Client: The target is a LysM peptidoglycan-binding domain-containing protein from Actinomyces.

Its sequence: MEPGDSGTGSPADRAPDGSATGRHVVVRGESLWSITAGLLPQDAGNAGIARAWPVLYRANAQTIGPDPSLITPGTVLTIPADLPGLEPAAGAQPG

The starting nanobody: QVQLQESGGGLVQAGGSLRLSCAASGNILSINPMGWYRQAPGKEREFVAAIFSTGRAYYADSVKGRFTISRDNAKNTVYLQMNSLKPEDTAVYYCASLMYDYWGQGTQVTVSS

A model of the two together, with the target as the first chain:
Amino acid sequence: MEPGDSGTGSPADRAPDGSATGRHVVVRGESLWSITAGLLPQDAGNAGIARAWPVLYRANAQTIGPDPSLITPGTVLTIPADLPGLEPAAGAQPG
Amino acid sequence: QVQLQESGGGLVQAGGSLRLSCAASGNILSINPMGWYRQAPGKEREFVAAIFSTGRAYYADSVKGRFTISRDNAKNTVYLQMNSLKPEDTAVYYCASLMYDYWGQGTQVTVSS
């Protein structure tokens, strides 16, 4: 049923160029918290991270599994384009 | 089905300490990250601290170095040790599951000058 497509036309082609969206390969010692922190501006703070990390988890729940604390190095996470805090208050909203 | 119950709030002078407890029903602490949030009158609820099942903990910048979150999985309880309290820490403190929308009823902390 599949067309002659190789089946490798990954959604990664849809990620905006030059942005924080896309993919992240988990490195030893990282957590969803630290990964989320790296995706946000430094002035977002832990409050911003707390708001954003569950969205990152939900976008990757099938890959990560039911315990968000258990992520394996080498796992490829999809960075949702609408991750909260990619639009920090200084850059995303008037005033 | 899952219930969270905070305790340990009260009135304290600036510079003082309080320890909050959050007892959970059910076995949600074994894998679910837990957190403390607070809401002052007329303000939005804000993040205070989180702890993951591995024991890793994270804090809002405003409380880092003064507050310590911990967990005791055997007692199914999360704690928030609050030291060097300031009047701006006055709020209702809520325990919450970070993965689910389970919230406690809150415990009042009032820090007087």
């Amino acid at each position: 049923m599949e067309p002659g497509d190789s089946g490798t036309g990954s959604p990664a082609d849809r990620a905006p160029d030059g942005s924080a969206t896309g993919r992240h390969v988990v490195v030893r010692g990282e957590s969803l918290w630290s990964i989320t922190a790296g995706l946000l501006p430094q002035d977002a703070g832990n409050a911003g991270i707390a708001r954003a990390w569950p969205v990152l988890y939900r976008a990757n729940a099938q890959t990560i599994g039911p315990d968000p604390s258990l992520i394996t190095p080498g796992t490829v996470l999809t960075i949702p384009a609408d991750l909260p805090g990619l639009e920090p208050a200084a850059g995303a909203q008037p005033g | 089905q899952v219930q969270l119950q905070e305790s340990g709030g009260g009135l304290v002078q600036a510079g003082g300490s309080l320890r909050l407890s959050c007892a959970a029903s059910g076995n949600i602490l074994s894998i679910n990250p837990m957190g403390w949030y607070r809401q002052a009158p007329g303000k939005e609820r804000e993040f205070v601290a989180a702890i993951f099942s591995t024991g890793r903990a994270y804090y809002a910048d405003s409380v880092k170095g003064r507050f310590t979150i911990s967990r005791d999985n055997a007692k199914n309880t999360v704690y928030l040790q609050m030291n060097s309290l300031k009047p701006e820490d006055t709020a209702v403190y809520y325990c919450a599951s970070l993965m689910y929308d389970y919230w406690g009823q809150g415990t009042q902390v009032t820090v007087s000058s």

Consultant: Every structure and outcome here is computed, so better and worse refer to predictions, not measured affinities.

Client: Numbering sequentially along each chain, what happens with the binder replacements F to I at position 52 and L to Y at position 98?

Consultant: Computed binding goes down sharply. In the starting design, our baseline, F52 in CDR2 rests against target W33, W53 and S69, while L98 in CDR3 also meets W53. The variant has no reliable pose, and this pair alone cannot tell us which replacement is responsible.

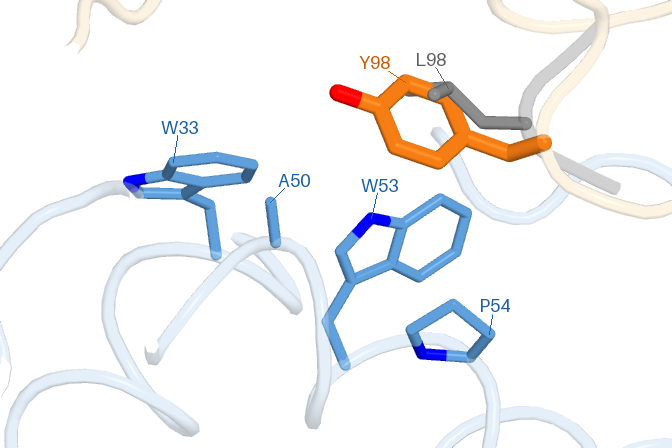
L to Y at position 98, laid onto the baseline pose, with the old side chain gray, the new one orange and target W33, A50, W53 and P54 blue. These views use one predicted model apiece and draw its polar contacts as dashes; a bond that most other predictions lack is treated as absent in the text.

Client: And F to I at position 52 alone?

Consultant: It is predicted to bind far worse, so this replacement is damaging by itself. No convincing complex emerges. Isoleucine is hydrophobic but branches near the backbone, and probably fits the target's tryptophans less well than a flat ring.

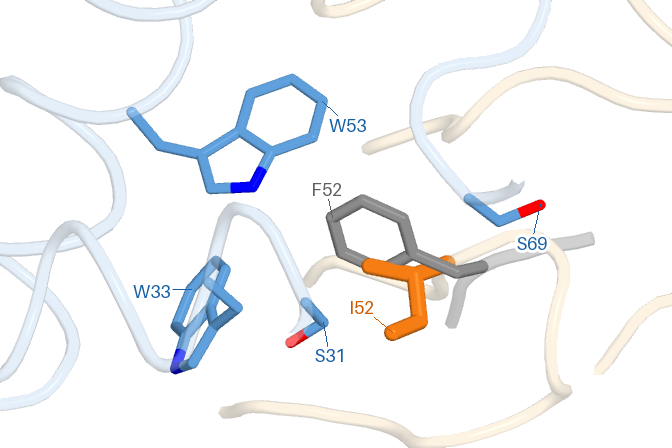
F to I at position 52, beside target S31, W33, W53 and S69.

Client: What about S to Y at position 53 with L to E at position 98?

Consultant: That variant is much less likely to bind, by the model. Binder S53 originally hydrogen-bonds to target D67 and S69. Tyrosine may crowd that spot, and glutamate would bring a charge to where leucine meets target W53. Without a dependable pose, either explanation remains possible.

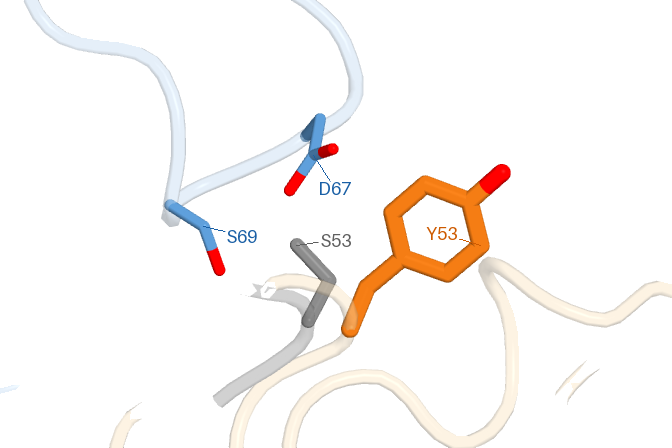
S to Y at position 53, near target D67 and S69.

Client: Suppose we combine F to Y at position 52 and S to Y at position 53?

Consultant: Together they are predicted to impair binding severely, and the binder's placement becomes uncertain. One adds a hydroxyl to the ring facing the target's tryptophans, while the other swaps a small hydrogen-bonding residue for a bulky one. Their effects cannot be separated.

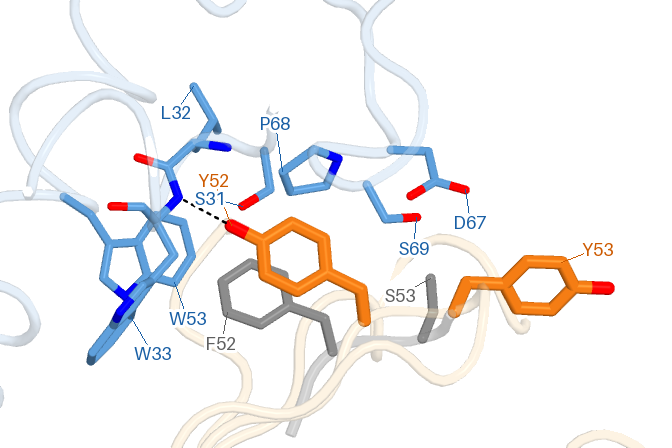
F to Y at position 52 and S to Y at position 53, with target residues including W33, W53, D67 and S69.

Client: How does L to M at position 98 fare?

Consultant: It is predicted to improve binding, and becomes the baseline. M98 keeps leucine's contact with target W53 and also reaches target A50, plausibly because its unbranched chain extends farther along that helix. Elsewhere, binder I31 picks up target P66, while target S69 loses its contact with binder F52 and its backbone hydrogen bond with binder S53.

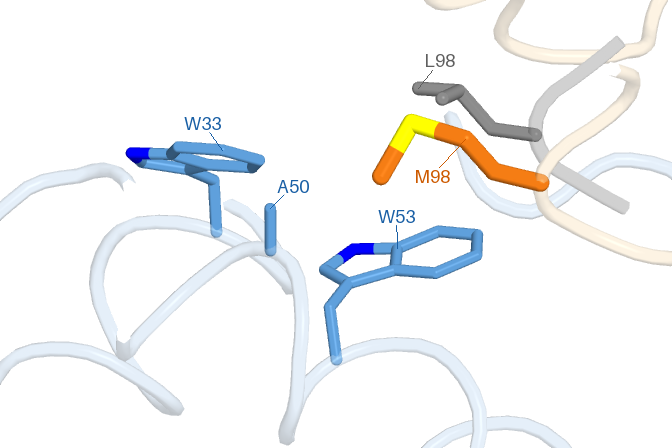
L to M at position 98, with target W33, A50 and W53.

Client: On that baseline, what does F to L at position 52 do?

Consultant: Computed binding falls a long way. L52 still touches target W33 but no longer W53. The binder's own A50 now meets target W33, and its I31 loses target P66. Leucine may fill the space poorly, though these contacts alone need not account for so large a drop.

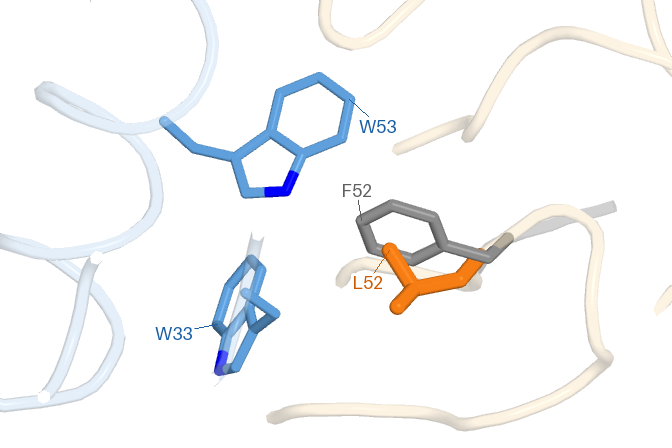
F to L at position 52, beside target W33 and W53.

Client: And P to I at position 33?

Consultant: The variant is predicted to bind much worse. Like proline, this CDR1 isoleucine touches target W53 and P68, but nearby binder I31 loses target P66 and D67. Binder F52 regains target S69, and the hydrogen bond from binder S53 to target D67, which varies between models, reappears. Proline's rigidity may help position the loop.

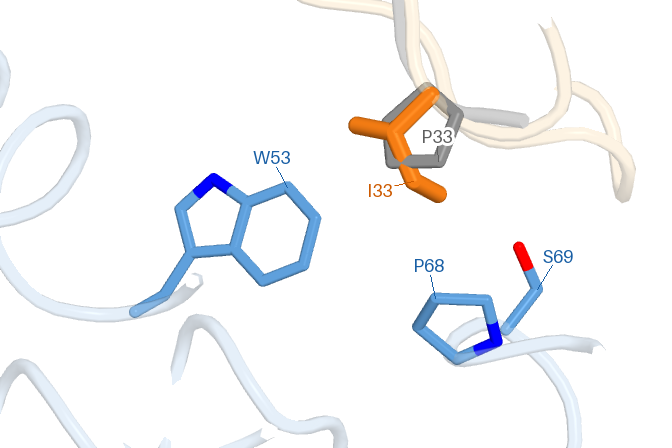
P to I at position 33, with target W53, P68 and S69.

Client: What of F to N at position 52 plus T to V at position 54?

Consultant: By the model, binding is far less likely, with no trustworthy arrangement of the complex. Binder T54 only grazes target S69, whereas F52 lies against both tryptophans. The small, polar asparagine is therefore my main suspect, although it is not isolated here.

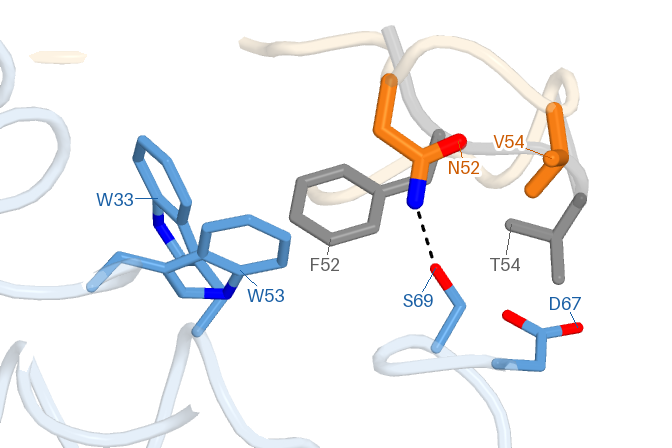
F to N at position 52 and T to V at position 54, near target W33, W53, D67 and S69.

Client: How about I to L at position 31 with Y to G at position 59?

Consultant: Computed binding goes down. Binder I31 touches target P66 and D67, but L31 finds no consistent partner. Binder P33 also loses target P68, while binder N32 gains a hydrogen bond to target D67, suggesting that CDR1 shifts. G59 preserves the backbone hydrogen bond to target N46, though glycine's flexibility could still carry a cost.

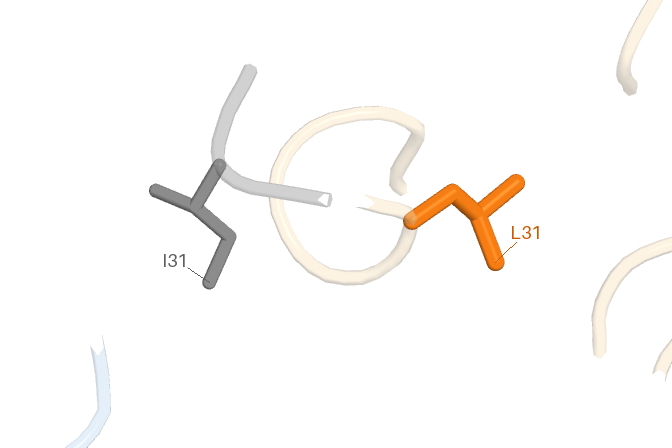
I to L at position 31, with the baseline binder laid onto the new pose and no target residue near enough to draw.

Client: What happens with F to R at position 52?

Consultant: It is predicted to impair binding greatly. Arginine can stack against tryptophan, but no credible pose supports that here. Burying its charge against target W33 and W53 may cost too much.

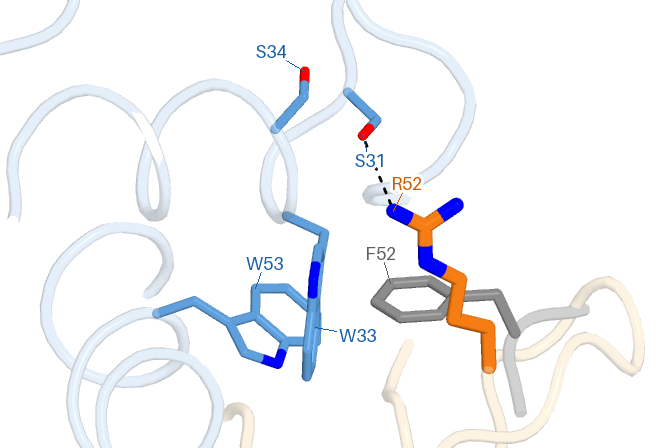
F to R at position 52, with target S31, W33, S34 and W53.

Client: And P to T at position 33 together with F to Y at position 52?

Consultant: This pair is predicted to bind far worse, and cannot be placed with confidence. Both original residues lean on target W53, so added hydroxyls or a looser CDR1 might disturb that patch. Neither replacement can be singled out.

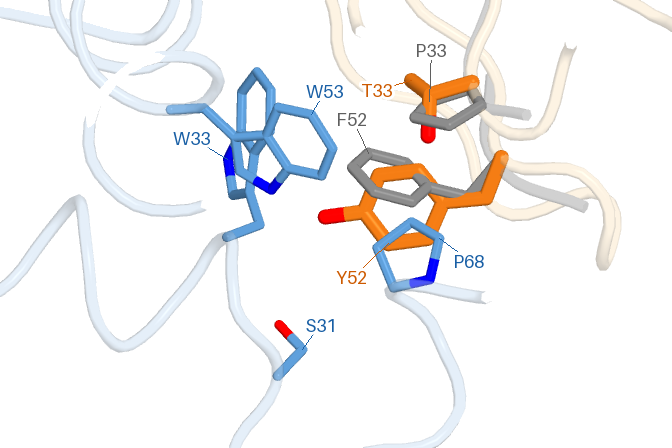
P to T at position 33 and F to Y at position 52, laid onto the baseline pose beside target S31, W33, W53 and P68.

Client: What does F to M at position 52 give?

Consultant: Computed binding is about unchanged, and the baseline keeps F52. Methionine retains target W33 and loses W53, just as leucine does, so that loss cannot explain their different outcomes. An aromatic ring appears dispensable; perhaps a flexible hydrophobic chain adapts where branched ones cannot.

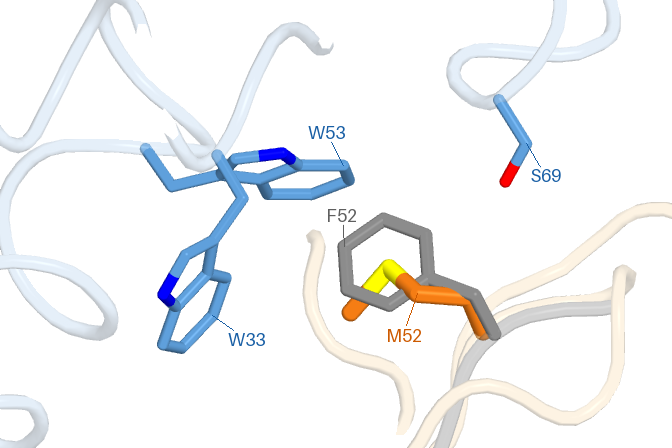
F to M at position 52, near target W33, W53 and S69.

Client: Consider P to Y at position 33 with M to I at position 98.

Consultant: The model makes this variant less likely to bind. Binder Y33 keeps target W53 but gives up P68. I98 trades target A50 and W53 for contact with P54 and a backbone hydrogen bond to R58. Binder I31 also loses target P66 and D67. The new contacts apparently fail to compensate, and either replacement could be responsible.

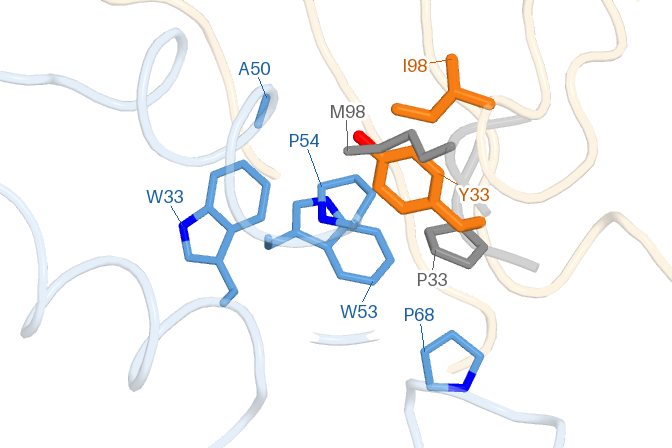
P to Y at position 33 and M to I at position 98, with target W33, A50, W53, P54 and P68.

Client: And M to E at position 99?

Consultant: Computed binding drops steeply, leaving no well-defined pose. M99 in CDR3 nestles against target W53, Y57 and P68. That largely nonpolar surface probably offers a carboxylate little in return for shedding its water.

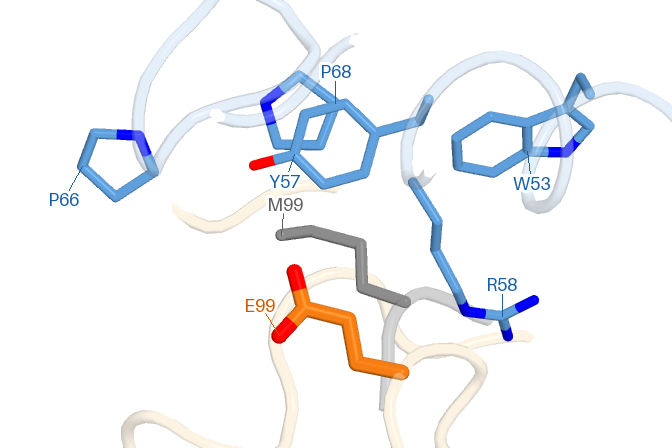
M to E at position 99, among target W53, Y57, R58, P66 and P68.

Client: What about I to T at position 31 with T to N at position 54?

Consultant: The variant is predicted to bind better, and both replacements enter the baseline. T31 keeps target D67 while letting go of P66, and N54 settles against target S69, which threonine only brushed. Binder F52 regains target S69, and binder S53 recovers its hydrogen bond to target D67. Modest polar side chains may suit this polar target loop, but the credit belongs to the pair.

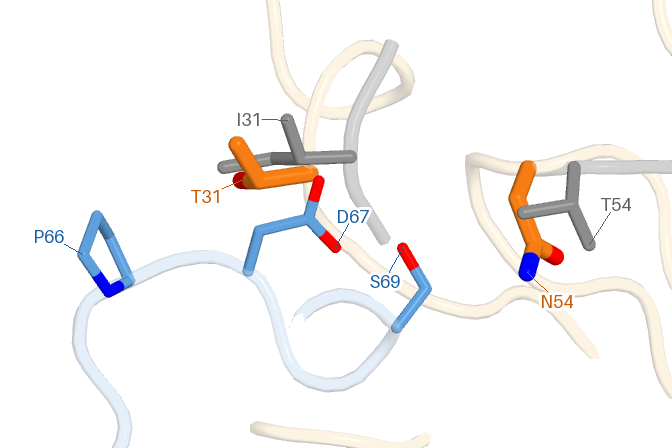
I to T at position 31 and T to N at position 54, beside target P66, D67 and S69.

Client: How does Y to D at position 59 compare?

Consultant: Predicted binding holds roughly level, so the baseline retains Y59. The hydrogen bond to target N46 persists, presumably because it uses the backbone and depends little on this side chain.

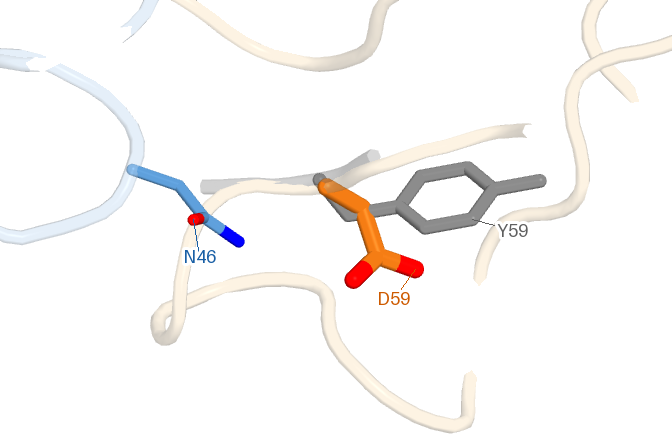
Y to D at position 59, next to target N46.

Client: And Y to V at position 58?

Consultant: That is predicted to impair binding substantially. Valine still touches target W33, though binder F52 loses target S69. The contacts explain little of the drop; tyrosine's broad ring may cover the tryptophan better and help support CDR2.

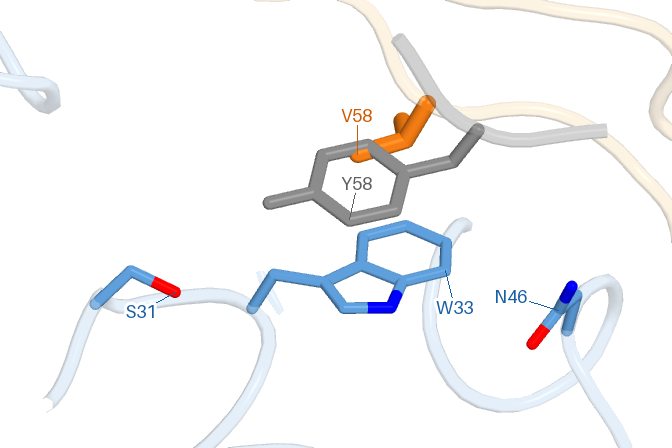
Y to V at position 58, with target S31, W33 and N46.

Client: Which design is best overall?

Consultant: The one carrying I to T at position 31, T to N at position 54 and L to M at position 98. It is predicted to bind far better than the start, with moderate confidence in its modelled interface.

Its sequence: QVQLQESGGGLVQAGGSLRLSCAASGNILSTNPMGWYRQAPGKEREFVAAIFSNGRAYYADSVKGRFTISRDNAKNTVYLQMNSLKPEDTAVYYCASMMYDYWGQGTQVTVSS

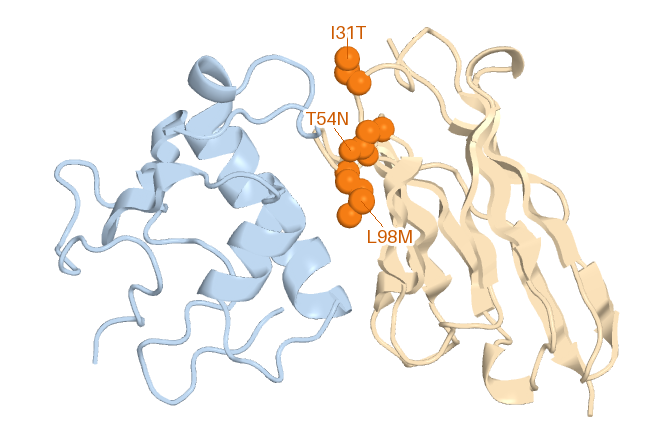
The final complex, with the target pale blue, the binder pale orange and side chains that differ from the start as orange spheres.

Client: So what does this target want from a binder?

Consultant: The predictions favor well-fitted hydrophobic cover for target W33, W53 and their surroundings. On the binder, that means proline at 33, phenylalanine or methionine at 52, tyrosine at 58, and methionines at 98 and 99. Framework F47 also lies against target N46, A47 and A50, though no variant tests it.

Beside target D67 and S69, they favor compact polar binder residues: S53 for its hydrogen bonds, with T31 and N54 as a pair. Binder position 59 bonds through its backbone and tolerates aspartate.

They argue against isoleucine, leucine or arginine at binder position 52, isoleucine at 33, valine at 58 and glutamate at 99. Tyrosine at 52 or 53 is suspect too, but appears only in combinations. Around these tryptophans, being hydrophobic seems insufficient unless the shape also fits.